User: The target is an HTH LytTR-type domain-containing protein from Spirosomataceae.

Target sequence: MKKIRIGGHLFAQPKKLLRLEADVNYTHIYYKDGRYVYVATTLGKLESRLKEHGFYRVDRGTVVNVDSIKSYRKVGSCLKAKLSNDLEVNVSKRRVKAFLELSSALAS

Starting nanobody, numbered sequentially: QVQLVESGGGLVQPGGRLRLSCAASGFTSPIALAQWYRQSPGTERELVAAILYEDDFTDYGDSVKGRFTISRDNAKTTVYLEMNSLKPEDTATYYCSARAEYEAYWGRGTQVTVSS

Structure prediction before any mutation:
Amino acid sequence: MKKIRIGGHLFAQPKKLLRLEADVNYTHIYYKDGRYVYVATTLGKLESRLKEHGFYRVDRGTVVNVDSIKSYRKVGSCLKAKLSNDLEVNVSKRRVKAFLELSSALAS
Amino acid sequence: QVQLVESGGGLVQPGGRLRLSCAASGFTSPIALAQWYRQSPGTERELVAAILYEDDFTDYGDSVKGRFTISRDNAKTTVYLEMNSLKPEDTATYYCSARAEYEAYWGRGTQVTVSS
């Protein structure tokens, strides 16, 4: 089971994470089971650590675990992706193609 | 057990047409996304076409846009790729992929060869 460092001495298994949201230089980290942590590590650093684990930056402030997407729909030139907790995230126009490619590359 | 089985590949002359089929079986959750990929020897696998099952939105790789069409049947058991105006550069193994909820599945591929 591979873990990554998310802040200080705090570690997480990528497969247990649902999404990350930026708060300036801090990050909100939401787990699939409803747990939450708030860390002093930037979204950009966490994105880099999670890159090989099926996470994708869908806009400036949001990174999602692609293995948690249950449906997709088109809205204008952008895409809406529904997560396992029914939250929808917006995938900006320029990121849509890579987002869909990643959705097929993952295996659980 | 989930299966995706591609068919319809073959040898065709430049300018020709082919229709690929991807038969989907064993899914216990609705398919959300289906895609066609292709890969030539020595290259990375590239996305050819995608269809979103919720609204039937389709998208295509730049090199095939206007020539290829992805679709699905009403029963949602088969995904198609209609290929027109085929070029030698389209020669590749074509793979079907489908995602249902949280899992992505792949077929084993079908060969398309475009040659004089």
């Amino acid at each position: 089971m591979k873990k990554i460092r998310i802040g200080g001495h705090l570690f997480a298994q990528p497969k247990k994470l649902l999404r990350l949201e930026a708060d300036v230089n801090y990050t909100h980290i939401y787990y699939k089971d409803g747990r939450y942590v708030y860390v002093a590590t930037t979204l950009g650093k966490l994105e880099s650590r999670l890159k090989e684990h099926g996470f994708y930056r869908v806009d400036r402030g949001t990174v999602v675990n692609v293995d948690s997407i249950k449906s997709y729909r088109k809205v204008g030139s952008c895409l809406k992706a529904k997560l396992s907790n029914d939250l929808e995230v917006n995938v900006s126009k320029r990121r849509v193609k890579a987002f869909l490619e990643l959705s097929s590359a993952l295996a659980s | 057990q989930v299966q995706l089985v591609e068919s319809g590949g073959g040898l065709v002359q430049p300018g020709g047409r082919l229709r690929l089929s991807c038969a989907a079986s064993g899914f216990t959750s609705p398919i959300a996304l289906a895609q066609w990929y292709r890969q030539s020897p020595g290259t990375e696998r590239e996305l050819v076409a995608a269809i979103l099952y919720e609204d039937d939105f389709t998208d295509y790789g730049d090199s095939v846009k206007g020539r290829f069409t992805i679709s699905r049947d009403n029963a949602k058991t088969t995904v198609y790729l209609e290929m027109n105006s085929l070029k030698p550069e389209d020669t590749a193994t074509y793979y079907c992929s489908a995602r249902a909820e949280y899992e992505a599945y792949w077929g084993r591929g079908t060969q398309v060869t475009v040659s004089s």

Model: Every structure and outcome here is a computed prediction, with no laboratory measurement behind it.

User: The first trial is L33V/E54T. The binder's Leu33, in CDR1, rests against the target's Tyr72 and Leu100, and its Glu54, in CDR2, against Arg73. Does it now bind more or less avidly?

Model: Far less avidly, the prediction suggests, and no reliable pose emerges. Both new side chains are shorter and may fall short of their partners, but either could be responsible.

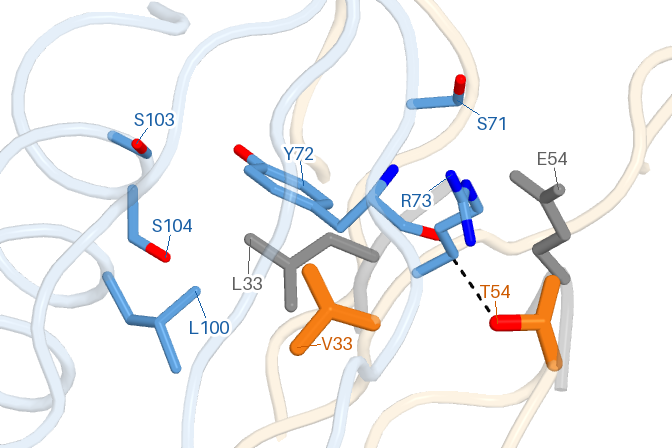
L33V/E54T near the target's Tyr72, Arg73 and Leu100, with old side chains gray, new ones orange and target residues blue. Here and below, any dashes link polar atoms that lie close in one sampled model; some don't hold up in repeat predictions, and the text doesn't count them.

User: In the starting binder, Ala32 touches the target's Tyr72. Arg99, in CDR3, hydrogen-bonds to that tyrosine and to the backbone of Val66, Ile69 and Ser103. Is A32V/R99H an improvement?

Model: No, it's a large predicted step backward, with the binder's placement uncertain. Histidine probably cannot match arginine's reach and multiple hydrogen-bond donors, though valine might also crowd Tyr72.

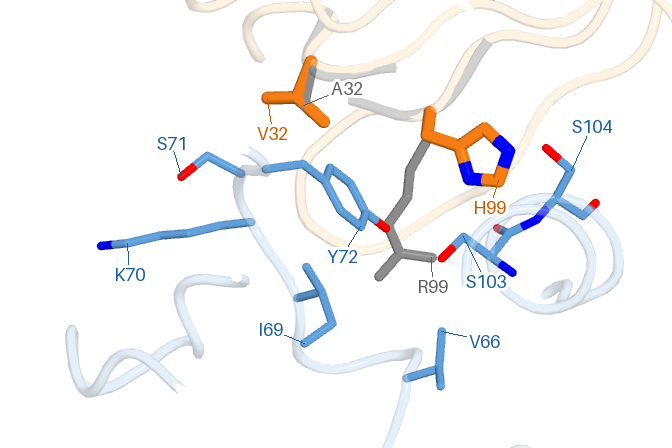
A32V/R99H laid onto the earlier pose, near the target's Val66, Ile69, Tyr72 and Ser103.

User: Does L33Y alone, replacing the leucine against the target's Tyr72 and Leu100, make the binder stickier?

Model: No, much less sticky in the model, which finds no convincing complex. The space between the target's strand and helix is probably too tight for a rigid ring with a polar tip.

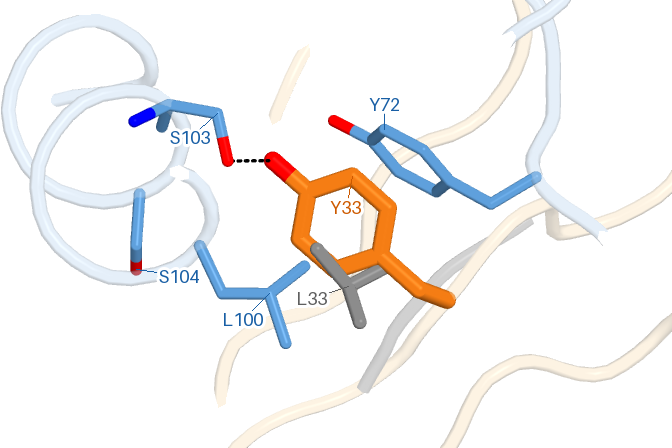
L33Y beside the target's Tyr72, Leu100 and Ser103.

User: L33I/S97M changes that same leucine and CDR3's Ser97, which hydrogen-bonds to the target's Ser104. Is binding lost?

Model: No, it's predicted to be gained, and this becomes the running best. Ile33 contacts the target's Tyr72 and Ser103, while Met97 lies along Ser103 and Ser104. The binder's Glu54 gains a hydrogen bond to Ser71, and its Glu101 meets Lys70 and Ser84. Its Gln35 loses a hydrogen bond to Ser104, and its Tyr102 leaves Ile69 and Lys70. Better nonpolar packing on the helix may explain the gain, but neither substitution can be credited alone.

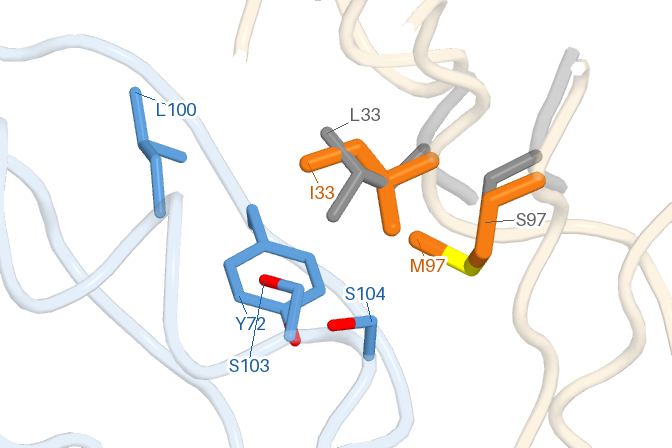
L33I/S97M with the target's Tyr72, Leu100, Ser103 and Ser104.

User: The binder's Glu54 now touches the target's Ser71 and Arg73. Its Tyr102, in CDR3, contacts Lys32, Asp67 and Ser68, with hydrogen bonds to Ser84 and the Asp67 backbone. Briefly: E54W/Y102S and binding?

Model: Impairs it severely, by prediction, leaving no trustworthy pose. Tryptophan removes a negative charge beside Arg73, and serine gives up a broad aromatic surface. Either might be costly.

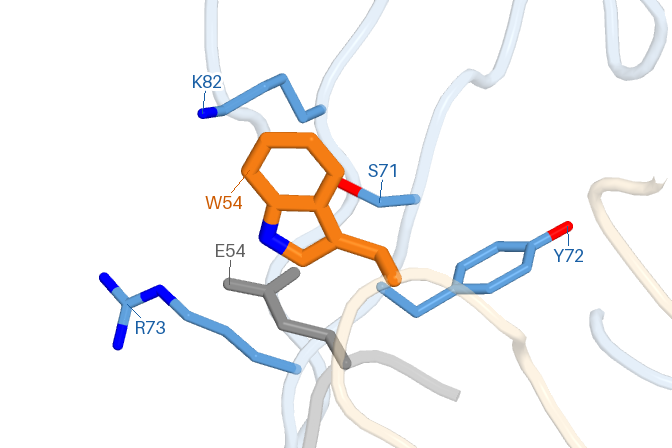
E54W near the target's Ser71, Tyr72 and Arg73.

User: The binder's Gln35, in CDR1, hydrogen-bonds to the target's Leu100 backbone, and Leu52, in CDR2, sits against Tyr72 and Arg73. Does Q35A/L52F weaken the interaction?

Model: Yes, the modelled interaction weakens greatly, and no dependable arrangement appears. Alanine cannot supply that hydrogen bond, and phenylalanine may fit poorly against the strand. Their effects can't be separated.

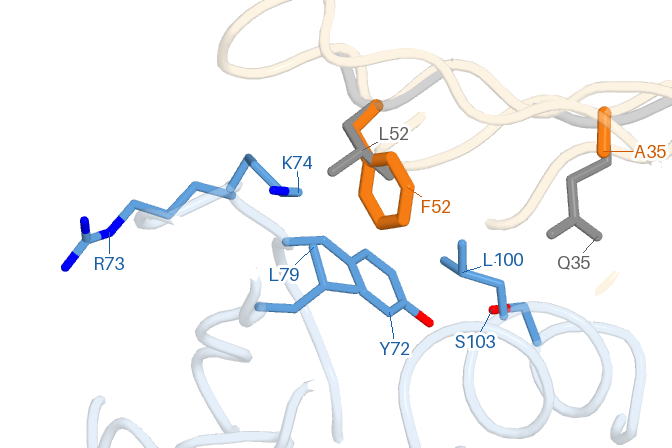
Q35A/L52F overlaid on the earlier pose, near the target's Tyr72, Arg73 and Leu100.

User: E54D/D59G alters the glutamate at the target's Ser71 and Arg73, plus a CDR2 aspartate that only grazes Leu100. Is binding more or less avid afterward?

Model: Much less avid, according to a prediction that cannot place the binder reliably. Aspartate keeps the charge with less reach, while glycine could loosen CDR2. This pair doesn't show which matters.

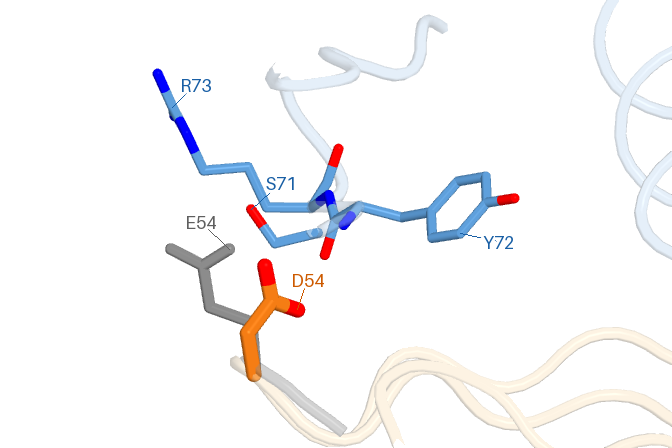
E54D on the earlier pose, beside the target's Ser71, Tyr72 and Arg73.

User: Is A32M/D59S an improvement over the running best? The binder's Ala32 touches the target's Tyr72, and Asp59 just brushes Leu100.

Model: No, it's computed to be far worse, without a credible pose. As with valine, there may be little room beyond alanine's methyl group, although Asp59 could matter in ways its faint contact doesn't reveal.

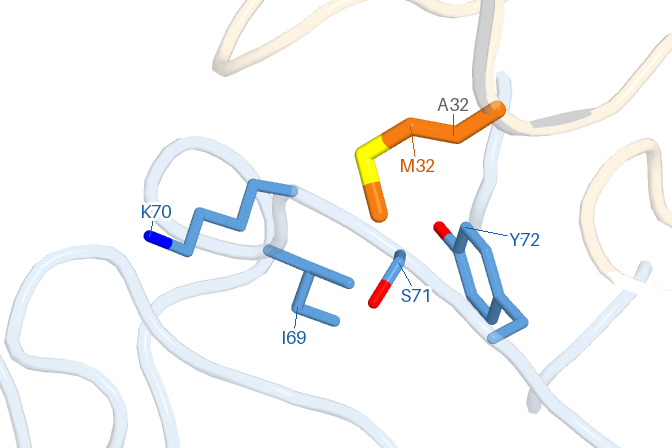
A32M superimposed on the earlier pose, near the target's Lys70 and Tyr72.

User: The binder's Ile33 meets the target's Tyr72 and Ser103, and its Glu101, in CDR3, meets Lys70 and Ser84. Does I33G/E101D make it stickier?

Model: No, it's expected to be far less sticky, and its position is unresolved. Glycine would leave a gap in the nonpolar packing, a plausible cause, though the shorter acid may contribute.

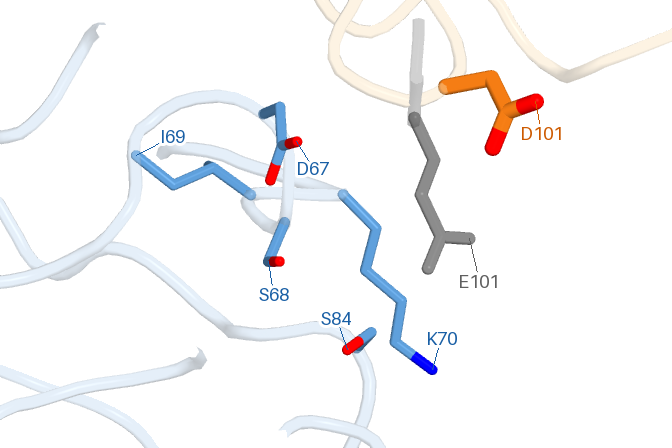
E101D placed on the earlier pose, near the target's Lys70 and Ser84.

User: Asp55, in the binder's CDR2, lies against the target's Arg73 and hydrogen-bonds to the Lys74 backbone. Is binding lost with D55Q?

Model: Yes, predicted binding declines sharply, and no clear complex forms. Glutamine is neutral and longer, so it probably sacrifices both the attraction to this basic patch and the geometry of the backbone hydrogen bond.

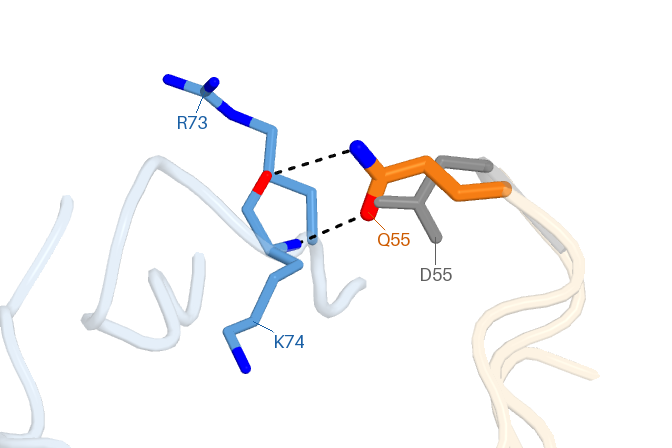
D55Q beside the target's Arg73 and Lys74.

User: The binder's Leu52 contacts the target's Tyr72 and Arg73, and Met97 covers Ser103 and Ser104. Briefly: L52I/M97V and binding?

Model: Impairs it heavily in the prediction, with no settled pose. Both replacements remain nonpolar but branch next to the backbone, and valine is shorter than methionine. Shape therefore seems to matter at one or both positions.

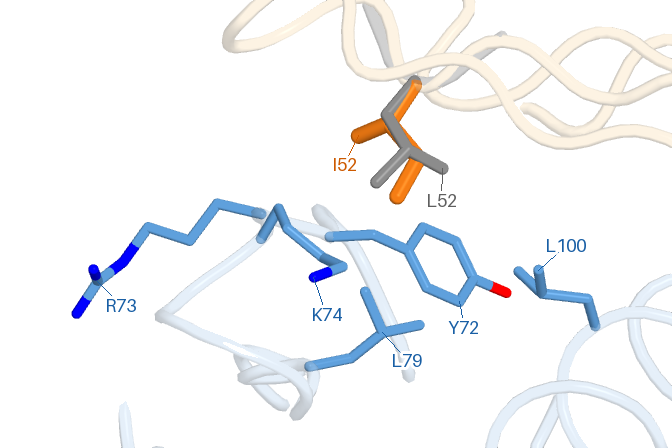
L52I laid onto the earlier pose, near the target's Tyr72, Arg73 and Leu79.

User: Does A32T/E54S weaken the interaction? It replaces the alanine on the target's Tyr72 and the glutamate at Ser71 and Arg73.

Model: Yes, it's predicted to weaken it greatly, and the docking is uncertain. Threonine adds bulk, and serine loses both length and charge. Every enlargement of Ala32 so far has had a companion substitution, so crowding remains a guess.

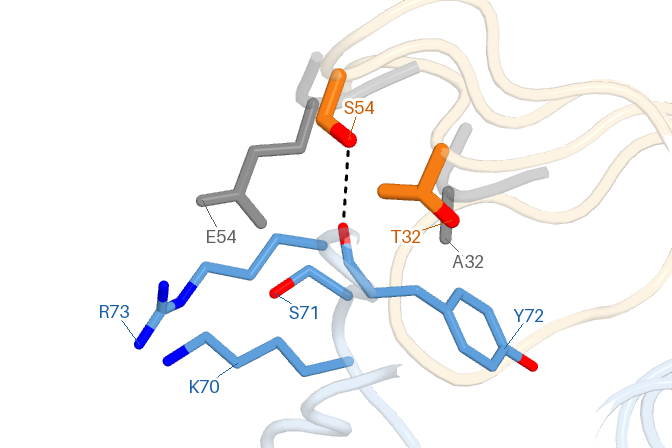
A32T/E54S with the target's Ser71, Tyr72 and Arg73.

User: Phe57, in the binder's CDR2, leans on the target's Lys74, and Tyr102 sits among Lys32, Asp67, Ser68 and Ser84. After F57E/Y102N, does it bind more or less avidly?

Model: Far less avidly, it seems from the model, which offers no firm placement. Two aromatic surfaces disappear together. Glutamate could in principle pair with Lys74, but that apparently doesn't compensate.

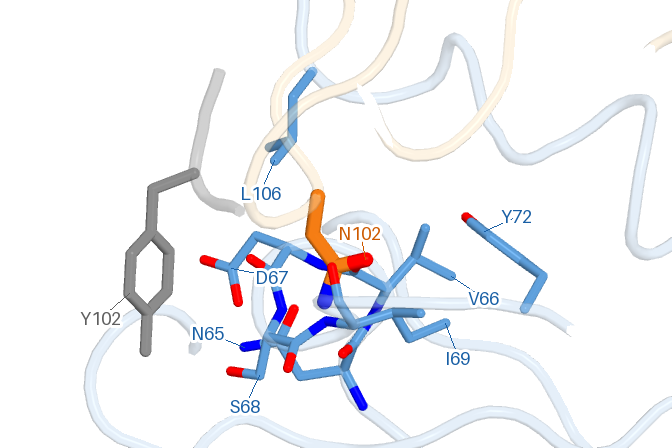
Y102N overlaid on the earlier pose, near the target's Asp67, Ser68 and Ile69.

User: The binder's Arg99 now hydrogen-bonds to the target's Val66 backbone and touches Tyr72 and Ser103. Its Ala104, also in CDR3, touches Leu106. Is R99T/A104F an improvement?

Model: No, it's a major predicted setback, with no reliable structure for the pair. Threonine, like histidine, probably cannot span the sites arginine reaches, though the added phenylalanine could also clash.

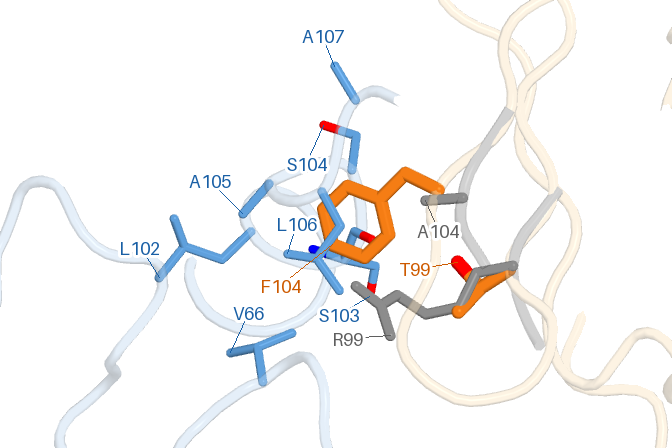
R99T/A104F on the earlier pose, near the target's Val66, Ser103 and Leu106.

User: Does E54D by itself, changing the contact with the target's Ser71 and Arg73, make the binder stickier?

Model: No, much less sticky by prediction, again without a convincing pose. Removing one methylene is enough, so the earlier pair's result needn't involve D59G. Charge alone seems insufficient, and glutamate's length probably lets it reach Ser71 while lying along Arg73.

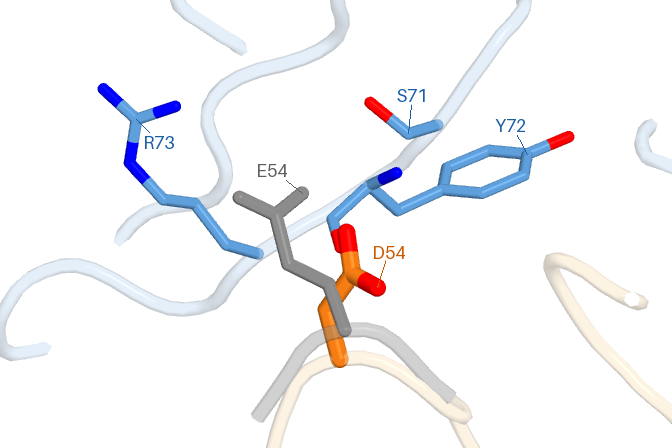
E54D near the target's Ser71, Tyr72 and Arg73.

User: Is binding lost with E101P? The binder's Glu101 touches the target's Lys70 and Ser84.

Model: No, the model shows a gain, making this the running best. Pro101 keeps only the Lys70 contact. The binder's Ala32 also reaches Lys70, its Arg99 trades a backbone hydrogen bond from Val66 to Ala105, and its Ala104 moves from Leu106 to Ala107. The acid is evidently dispensable, and proline may stiffen CDR3 in a suitable shape, although the contacts alone don't explain the gain.

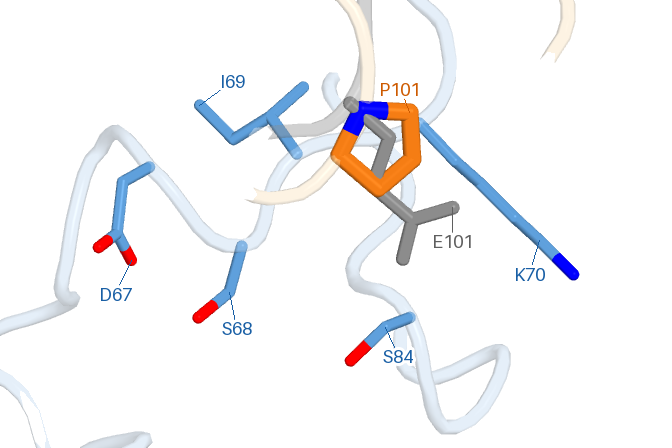
E101P beside the target's Lys70 and Ser84.

User: The binder's Phe57 rests on the target's Lys74. Briefly: F57W and binding?

Model: No appreciable predicted effect, so Phe57 stays. Tryptophan keeps the Lys74 contact and also reaches Leu79. Either ring can probably lie along lysine's hydrocarbon chain, and the extra contact brings no evident benefit.

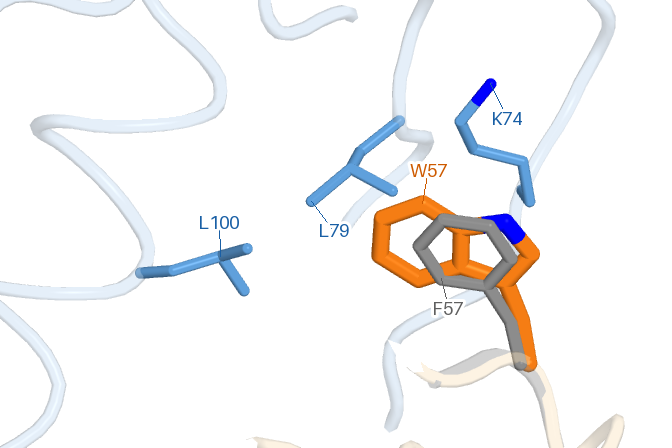
F57W with the target's Lys74, Leu79 and Leu100.

User: Neither Ser29 in the binder's CDR1 nor Ala50 in CDR2 touches the target consistently. Does S29F/A50L weaken the interaction?

Model: No, the predicted interaction tightens, and both substitutions are kept. Leu50 reaches the target's Leu100, as does Ile33, while Phe29 makes no steady contact. The binder's Arg99 swaps backbone hydrogen bonds from Ser103 and Ala105 to Val66 and Ile69, and Leu52 leaves Arg73. Nonpolar packing around Leu100 is a likely reason, but an indirect effect of Phe29 can't be excluded.

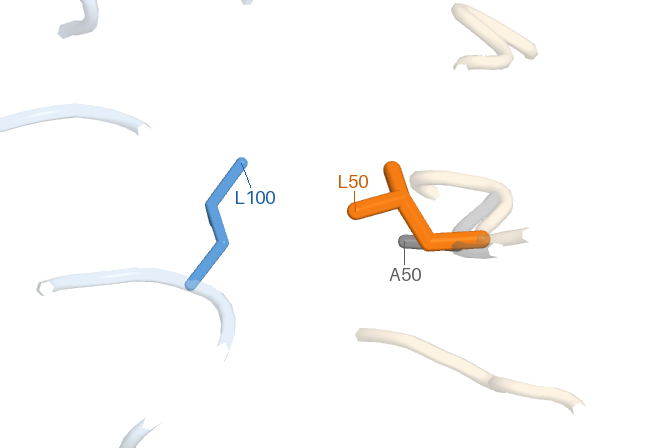
A50L beside the target's Leu100.

User: Which design comes out best, and what does this target want?

Model: The best carries S29F/L33I/A50L/S97M/E101P. It has a confidently modelled interface and is predicted to bind far better than the start.

Final sequence: QVQLVESGGGLVQPGGRLRLSCAASGFTFPIAIAQWYRQSPGTERELVALILYEDDFTDYGDSVKGRFTISRDNAKTTVYLEMNSLKPEDTATYYCMARAPYEAYWGRGTQVTVSS

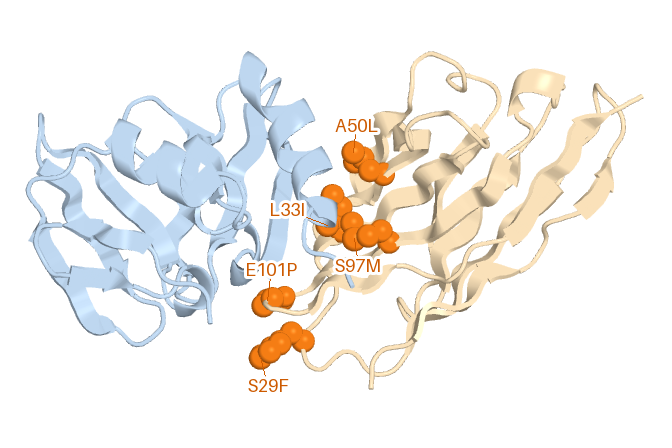
The final complex, with the target pale blue, the binder pale orange and side chains that differ from the start as orange spheres.

The predictions favor well-fitted nonpolar side chains around the target's Tyr72 and the helix bearing Leu100, Ser103 and Ser104. The binder supplies these with Ala32, Ile33, Leu50, Leu52 and Met97, while its Gln35 and framework Tyr37 hydrogen-bond to the helix and Trp106 lies against it.

Along the target's strand from Ser71 to Lys74, they favor glutamate at binder position 54, aspartate at 55 and an aromatic ring at 57. In CDR3, they favor proline at 101 against Lys70. They also support keeping the long Arg99 for backbone hydrogen bonds and Tyr102 near Asp67 and Ser84, though those two were changed only in pairs.

The clearest things to avoid are tyrosine at binder position 33, a shorter acid at 54 and glutamine at 55. With less certainty, the predictions also disfavor enlarging Ala32, shrinking residue 33 or reshaping Leu52.